# Mutating a nanobody against a Ferroglobus kinase

The target is a serine/threonine protein kinase from Ferroglobus.

Target sequence, possibly a single domain: MPKGRHSVVEFKNGVAVKKFKKELKLNFWKEAYFLTILQPFKFVPRLYKVYPEKLEIHMERLEGIPIGKYIENGFDERVLEALKICRILDRLGINKEEMTHPDKHVIIGERVWFIDFERGVLREKPANVTQFSIYLAKKLGKNDWGGLSSLLRNYKRRFDEESFKKILEFFTR

Starting nanobody, numbered sequentially rather than by an antibody scheme: DVQLQESGGGLVQAGGSLRLSCAASGSISSFYAMGWWRQAPGKEREFVARIAIKDLITLADSVKGRFTISIDSAENTLALQMNRLKPEDTAVYYCFAANYYEYWGQGTQVTVSS

In silico complex, binder last:
């Protein structure tokens, strides 16, 4: 069975069952909360049912590979989509946490999925785009750290579409 | 095509209150996030408040406890209630909304006198 720090995931007939330890009720409610409010977006697992008495979340089993392995083929349409999803999370005010190490938390398949929201927090200016951009630059062997750092600083300050588009251009050139 | 129009700005004494409204030409329910930013003369635009997915509220630290953001779906408006105003709250206030596109209002002036 796959294991997380606070939970264990089991697979039963195309269903992912995420189970939480009793002492981790807050993590359970956070995961359930974020997964629920993000259902209208197509980038999280479909939520089937939440069982508070068992601390279990039943959701869509995703078929795909973690971004850490996928990105060995370079920057492409799917990786671009993941960066755009980070922008959506930023606009929502949701900071997913650990997006400098998203290797297991972004799944690439027929779509791009983000998973594991149990550490999510609200912030006025989330760091999803900036953290994921640092991750991408490392994975893709980008050498222009000064250029990227300047673009990320500008995005943090402006937090707008124009500054985000410049980050996209950095990775697509 | 969506237009955002702010109203309710003006001159107020320190300690006073103002309520800003932002009217949208399209349905407000089509946005996943709406909010307020402000810009004082000679300064960068700064975040004030956001409401996402109707109830996910974030406020800048400088306005917590004084400002309240809300949506009136029946009137199709976003509101910002500003209480205990300070001179440093003086700025042009911009309404912001996001869905597939990003939308900004033209701004409304708020001036807080000593």
């Amino acid at each position: 069975m796959p294991k997380g720090r606070h939970s264990v995931v089991e697979f039963k007939n195309g269903v992912a069952v995420k189970k939480f330890k009793k002492e981790l009720k807050l993590n359970f409610w956070k995961e359930a909360y974020f997964l629920t409010i993000l259902q209208p977006f197509k980038f999280v697992p479909r939520l089937y049912k939440v069982y508070p008495e068992k601390l279990e979340i039943h959701m869509e089993r995703l078929e795909g590979i973690p971004i850490g392995k996928y990105i060995e083929n370079g920057f492409d349409e799917r990786v671009l989509e993941a960066l755009k999803i980070c922008r959506i999370l930023d606009r929502l005010g949701i900071n997913k946490e650990e997006m400098t190490h998203p290797d297991k938390h972004v799944i690439i398949g027929e779509r791009v999925w983000f998973i594991d929201f149990e550490r999510g927090v609200l912030r006025e200016k989330p760091a999803n785009v900036t953290q994921f951009s640092i991750y991408l630059a490392k994975k893709l062997g980008k050498n222009d750290w000064g250029g990227l750092s300047s673009l990320l600083r500008n995005y943090k300050r402006r937090f707008d579409e124009e500054s985000f588009k410049k980050i996209l251009e950095f990775f697509t050139r | 095509d969506v237009q955002l129009q702010e109203s309710g700005g003006g001159l107020v004494q320190a300690g006073g209150s103002l309520r800003l409204s932002c009217a949208a030409s399209g349905s407000i329910s089509s946005f996943y996030a709406m909010g307020w930013w402000r810009q004082a003369p000679g300064k960068e635009r700064e975040f004030v408040a956001r409401i996402a997915i109707k109830d996910l509220i974030t406020l800048a630290d400088s306005v917590k406890g004084r400002f309240t953001i809300s949506i009136d779906s029946a009137e199709n408006t976003l509101a910002l209630q500003m209480n205990r105003l300070k001179p440093e709250d003086t700025a042009v206030y911009y309404c912001f909304a996001a869905n597939y596109y990003e939308y900004w209002g033209q701004g409304t002036q708020v001036t807080v006198s000593s």

All structures and binding effects described here are computed, not measured.

## 1. p.Leu56Pro

Binder Leu56, in CDR2, lies against the target's Tyr33, Ile37, Ile94 and Leu122. Proline is predicted to destabilize the complex severely, and no reliable binding mode emerges. Its ring probably covers less of this hydrophobic patch and may distort the loop. The starting design remains the baseline.

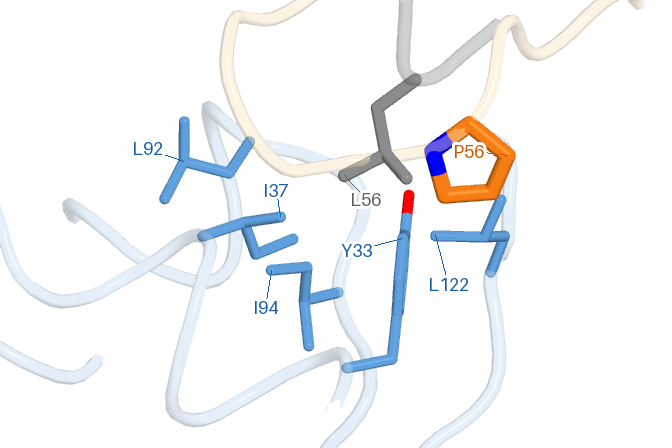
p.Leu56Pro overlaid on the baseline pose near Tyr33, Ile37 and Leu122, with the old side chain gray, the new one orange and target residues blue. Dashes in these pictures mark polar contacts in a single prediction; a bond that most other predictions lack is treated as absent in the text.

## 2. p.Ile53Thr/p.Thr58Gly

In CDR2, Ile53 contacts target Ile37 and Leu92, while Thr58 meets target Glu124. Predicted binding is far weaker, and the mutant cannot be placed with confidence. Both mutations remove packing surface, but their effects cannot be separated.

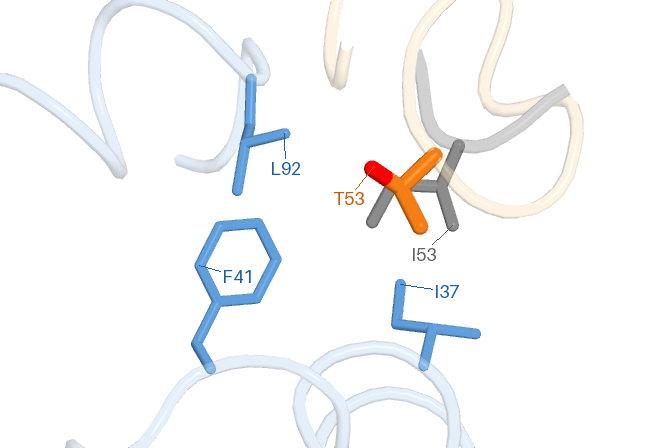
p.Ile53Thr overlaid on the baseline pose beside target Ile37, Phe41 and Leu92.

## 3. p.Tyr32Arg

Tyr32 of CDR1 rests on target Phe41, Arg91 and Leu92 and hydrogen-bonds to Arg91. Arginine brings a large predicted loss, with no dependable pose. It likely suffers from giving up the aromatic ring and placing a positive charge beside Arg91.

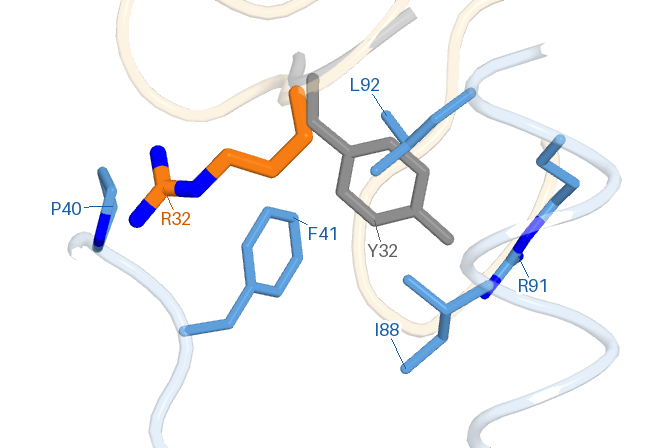
p.Tyr32Arg with target Phe41, Ile88, Arg91 and Leu92.

## 4. p.Tyr32Gln/p.Leu56Phe

This mutant replaces both Tyr32, the partner of target Arg91, and Leu56, on the hydrophobic patch. The modelled interface deteriorates. Gln32 keeps Phe41 and Leu92 but loses Arg91, and Phe56 retains only Tyr33 and Leu122. Binder Ala33 and Tyr100 gain contacts, whereas Ala52 and Ile53 leave Leu92 and Arg50 loses its bond to the Arg91 backbone. Either mutation could be shifting CDR2.

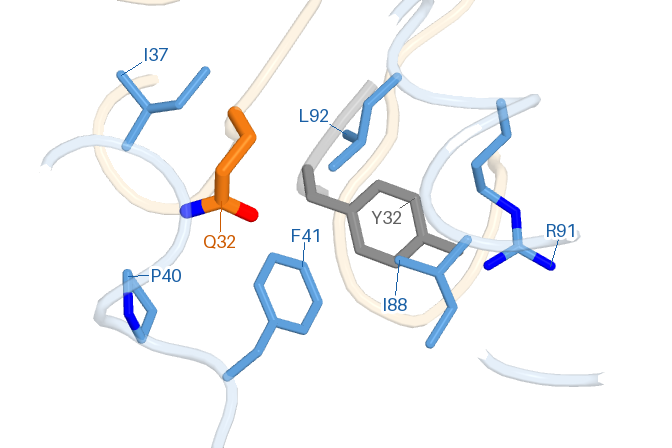
p.Tyr32Gln among target Ile37, Phe41, Arg91 and Leu92.

## 5. p.Ala33Trp/p.Arg50Thr

Binder Ala33 in CDR1 only grazes target Arg91. Arg50 in CDR2 contacts target Leu92 and hydrogen-bonds to the backbone of Arg91, Arg123 and Glu124. The pair is predicted to destabilize the complex greatly, leaving its arrangement uncertain. Threonine is probably too short for those bonds, and tryptophan may crowd the site.

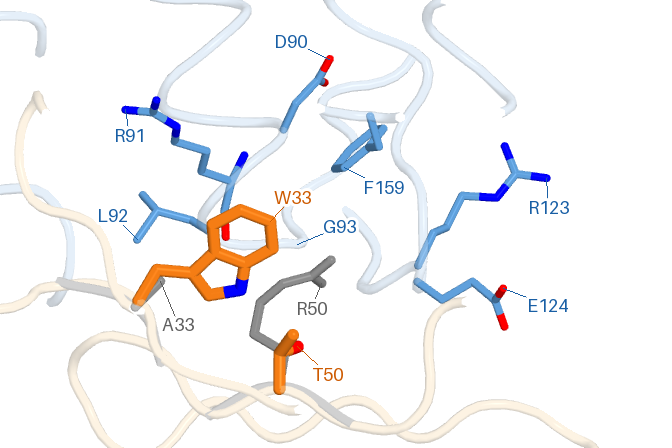
p.Ala33Trp/p.Arg50Thr overlaid on the baseline pose near target Arg91, Leu92, Arg123 and Glu124.

## 6. p.Tyr101Ile

Tyr101 in CDR3 has no consistent contact with the target. With isoleucine, predicted binding is stronger. Ile101 merely brushes target Arg91, but neighbouring binder Glu102 now nestles against that arginine, so the benefit may be indirect. This mutant becomes the baseline.

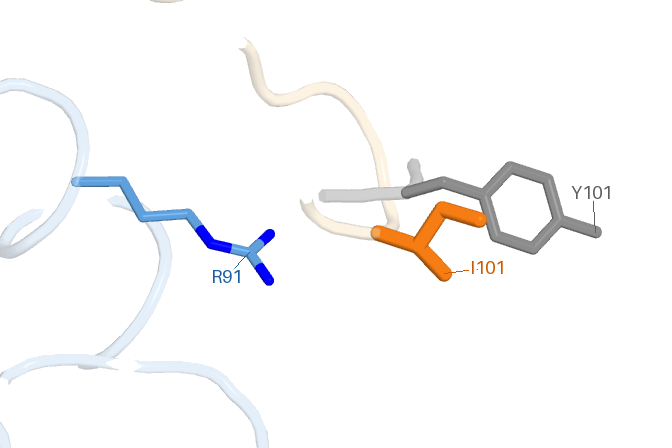
p.Tyr101Ile near target Arg91.

## 7. p.Ile101Glu/p.Glu102Gln

Ile101 lies at the edge of target Arg91. Glu102 forms salt bridges with target Arg87 and Arg91 and hydrogen-bonds to the backbone of Glu161, close to that residue's like charge. The result is a large predicted loss without a credible pose. Neutral glutamine cannot form salt bridges, and a charge moved one position along apparently does not compensate, although neither mutation is tested alone here.

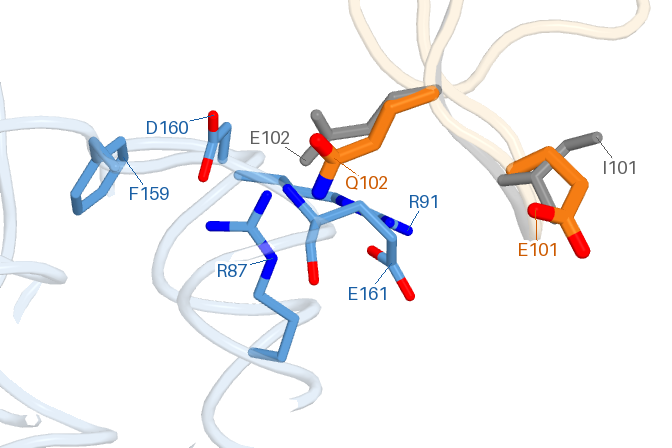
p.Ile101Glu/p.Glu102Gln overlaid on the baseline pose by target Arg87, Arg91 and Glu161.

## 8. p.Thr58Trp

Binder Thr58 sits against Glu124 in a target loop. Tryptophan makes predicted binding much weaker, and the model finds no convincing placement. The indole may be too bulky here, or the threonine hydroxyl may matter.

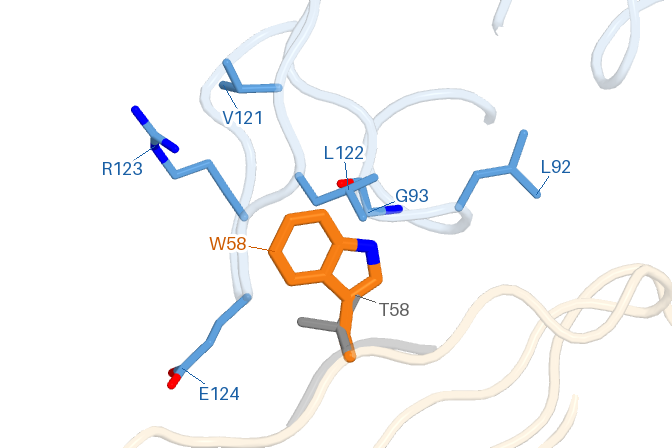
p.Thr58Trp overlaid on the baseline pose beside target Leu122, Arg123 and Glu124.

## 9. p.Thr58Val/p.Ile101Tyr

Thr58, next to target Glu124, becomes its nonpolar look-alike, while Ile101, near target Arg91, reverts to tyrosine. The modelled interface deteriorates sharply and loses any defined pose. Glycine, tryptophan and valine all lack threonine's hydroxyl, which hints at a role for it, but the reversion may contribute too.

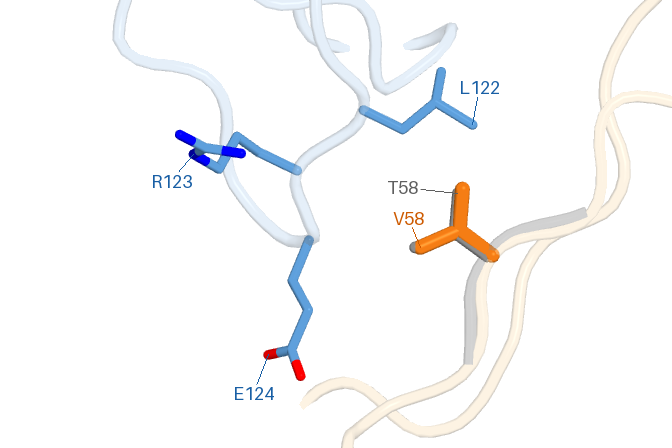
p.Thr58Val overlaid on the baseline pose near target Leu122, Arg123 and Glu124.

## 10. p.Tyr32Trp

In this baseline, Tyr32 contacts target Phe41, Ile88, Arg91 and Leu92, with a hydrogen bond to Arg91. Tryptophan is predicted to destabilize the complex. It keeps only Phe41 and Ile88, and binder Leu56 loses target Leu122. An aromatic ring alone seems insufficient, and tyrosine's size and hydroxyl probably both count.

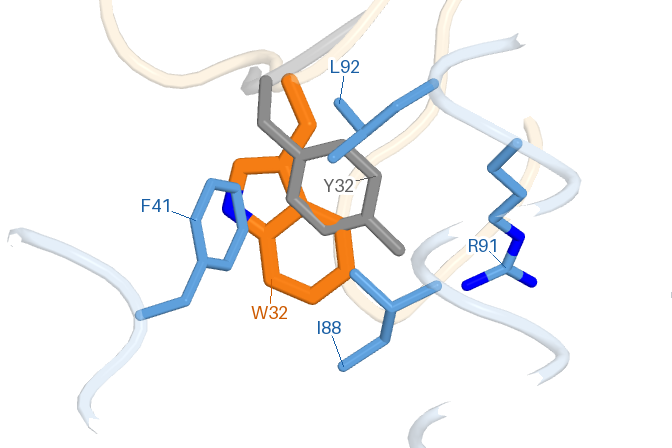
p.Tyr32Trp among target Phe41, Ile88, Arg91 and Leu92.

## 11. p.Ala33Ser

Binder Ala33 makes only glancing contact with target Arg91. Serine produces a large predicted loss, and no trustworthy pose remains. The contacts do not explain so strong an effect.

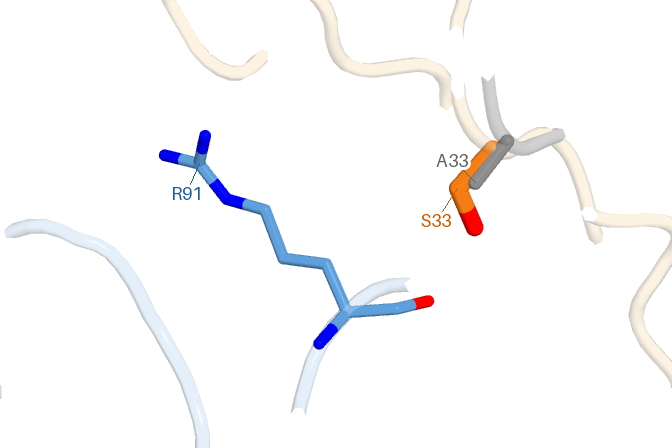
p.Ala33Ser overlaid on the baseline pose near target Arg91.

## 12. p.Glu102Asp

Glu102 bridges target Arg87 and Arg91 and bonds to the Glu161 backbone. Aspartate, one methylene shorter, is predicted to stabilize the complex. Both salt bridges and the backbone bond persist, the packing against Arg91 goes, and binder Arg50 gains contact with target Gly93. The shorter acid may let the partners settle closer. This mutant is the new baseline.

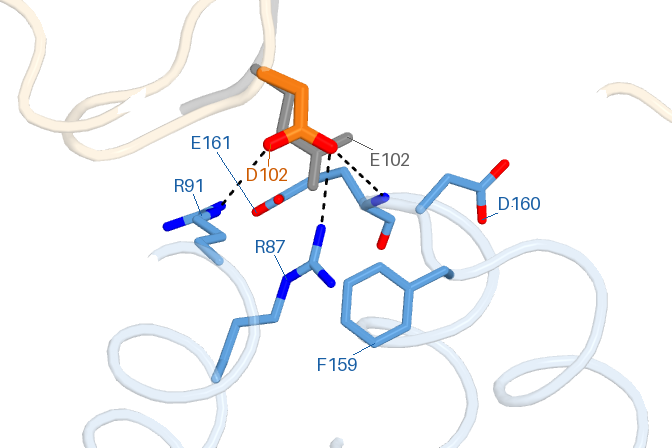
p.Glu102Asp with target Arg87, Arg91 and Glu161.

## 13. p.Ile28Val/p.Tyr100Pro

Ile28 in CDR1 makes no lasting target contact, and Tyr100 in CDR3 hydrogen-bonds through its backbone to target Arg91. Predicted binding is weaker. Val28 stays out of contact, Pro100 keeps the bond, and Ile101 gains target Glu161. However, binder Asn99 loses its backbone bond to Arg91, and Arg50 leaves Gly93. Proline may reshape CDR3, though an effect of valine is not excluded.

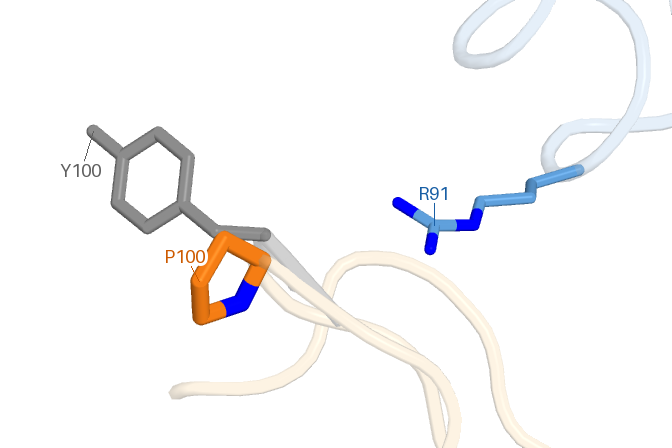
p.Tyr100Pro beside target Arg91.

## 14. p.Ile101Tyr

Ile101 now skims target Arg91 and Glu161. Restoring tyrosine on its own gives a predicted loss. Its contacts are equally faint, so they offer no explanation, but the preference for isoleucine agrees with mutant 6.

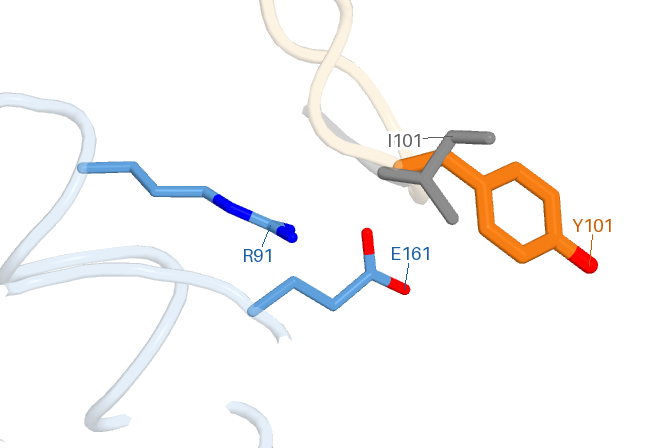
p.Ile101Tyr near target Arg91 and Glu161.

## 15. p.Asp102Gln

Asp102 pairs with Arg87 and Arg91 on a target helix. Glutamine is predicted to destabilize the complex heavily, and the binding mode becomes uncertain. Since both aspartate and the longer glutamate sustain the salt bridges, the missing charge is the likely cause.

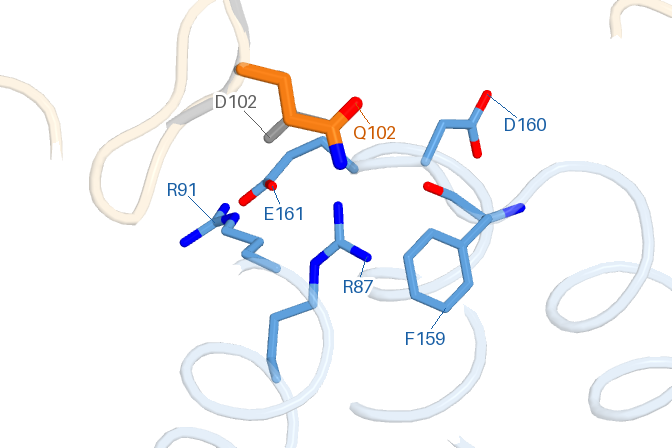
p.Asp102Gln overlaid on the baseline pose by target Arg87, Arg91 and Glu161.

## 16. p.Leu56Trp/p.Asp102Asn

Leu56 here touches target Tyr33, Ile94 and Leu122, while Asp102 holds the target's arginine pair. Predicted binding is far weaker, with no well-supported pose. Asparagine keeps aspartate's shape without its charge, which could suffice to explain the loss, and tryptophan may also overfill the hydrophobic patch.

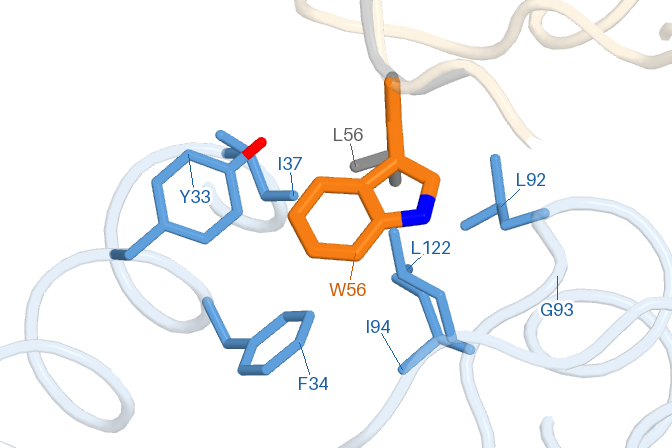
p.Leu56Trp overlaid on the baseline pose among target Tyr33, Ile37, Ile94 and Leu122.

## 17. p.Leu56Val/p.Tyr100Asp

Leu56 lies on target Tyr33, Ile94 and Leu122, and the Tyr100 backbone bonds to target Arg91. The modelled interface improves. Val56 contacts Ile37 and Leu122, Asp100 gives up the backbone bond and only brushes Arg91 and Glu161, and Ile101 settles against Glu161. Valine may fit the patch more neatly, or the added acid may complement the nearby arginines; neither can be credited alone. Both mutations are kept.

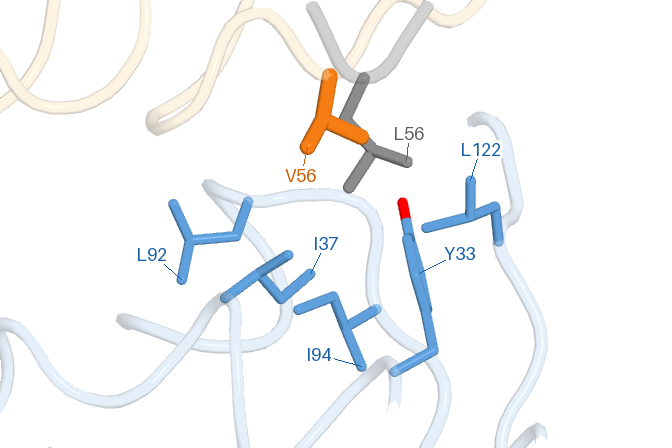
p.Leu56Val among target Tyr33, Ile37, Ile94 and Leu122.

## The best design

Mutant 17 is the best overall, carrying p.Leu56Val/p.Tyr100Asp/p.Tyr101Ile/p.Glu102Asp relative to the start. Its predicted binding is far stronger than that of the starting design, and its interface is modelled with confidence.

Final sequence: DVQLQESGGGLVQAGGSLRLSCAASGSISSFYAMGWWRQAPGKEREFVARIAIKDVITLADSVKGRFTISIDSAENTLALQMNRLKPEDTAVYYCFAANDIDYWGQGTQVTVSS

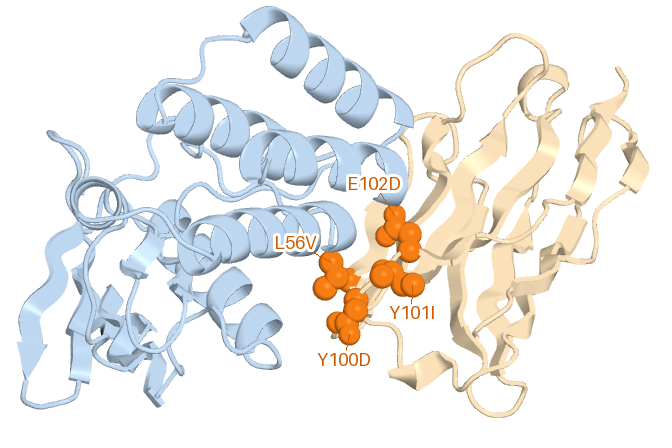
The final complex, with the target pale blue, the binder pale orange and the mutated side chains as orange spheres.

## What this target wants from a binder

The predictions favor an interface organized around target Arg91. Binder position 102 should be acidic, preferably aspartate, to pair with Arg87 and Arg91. Position 32 is best as tyrosine, which hydrogen-bonds to Arg91 while covering Phe41, Ile88 and Leu92. At 101, isoleucine is preferred to tyrosine.

In CDR2, the models favor aliphatic side chains against the target's hydrophobic surface: isoleucine at 53, and valine or leucine at 56, with valine tested only alongside Asp100. Arg50 supplies hydrogen bonds to the target backbone, although it was never mutated alone. Framework Trp37, Glu44, Arg45 and Phe47 extend the interface toward target Glu124, Lys125 and residues 157 to 159, and remain untested.

The predictions argue against neutral amides at 102, arginine or tryptophan at 32, proline at 56, and replacing Ala33 or Thr58. Aromatic residues at 56 and proline at 100 also look unfavorable, but that evidence comes only from double mutants.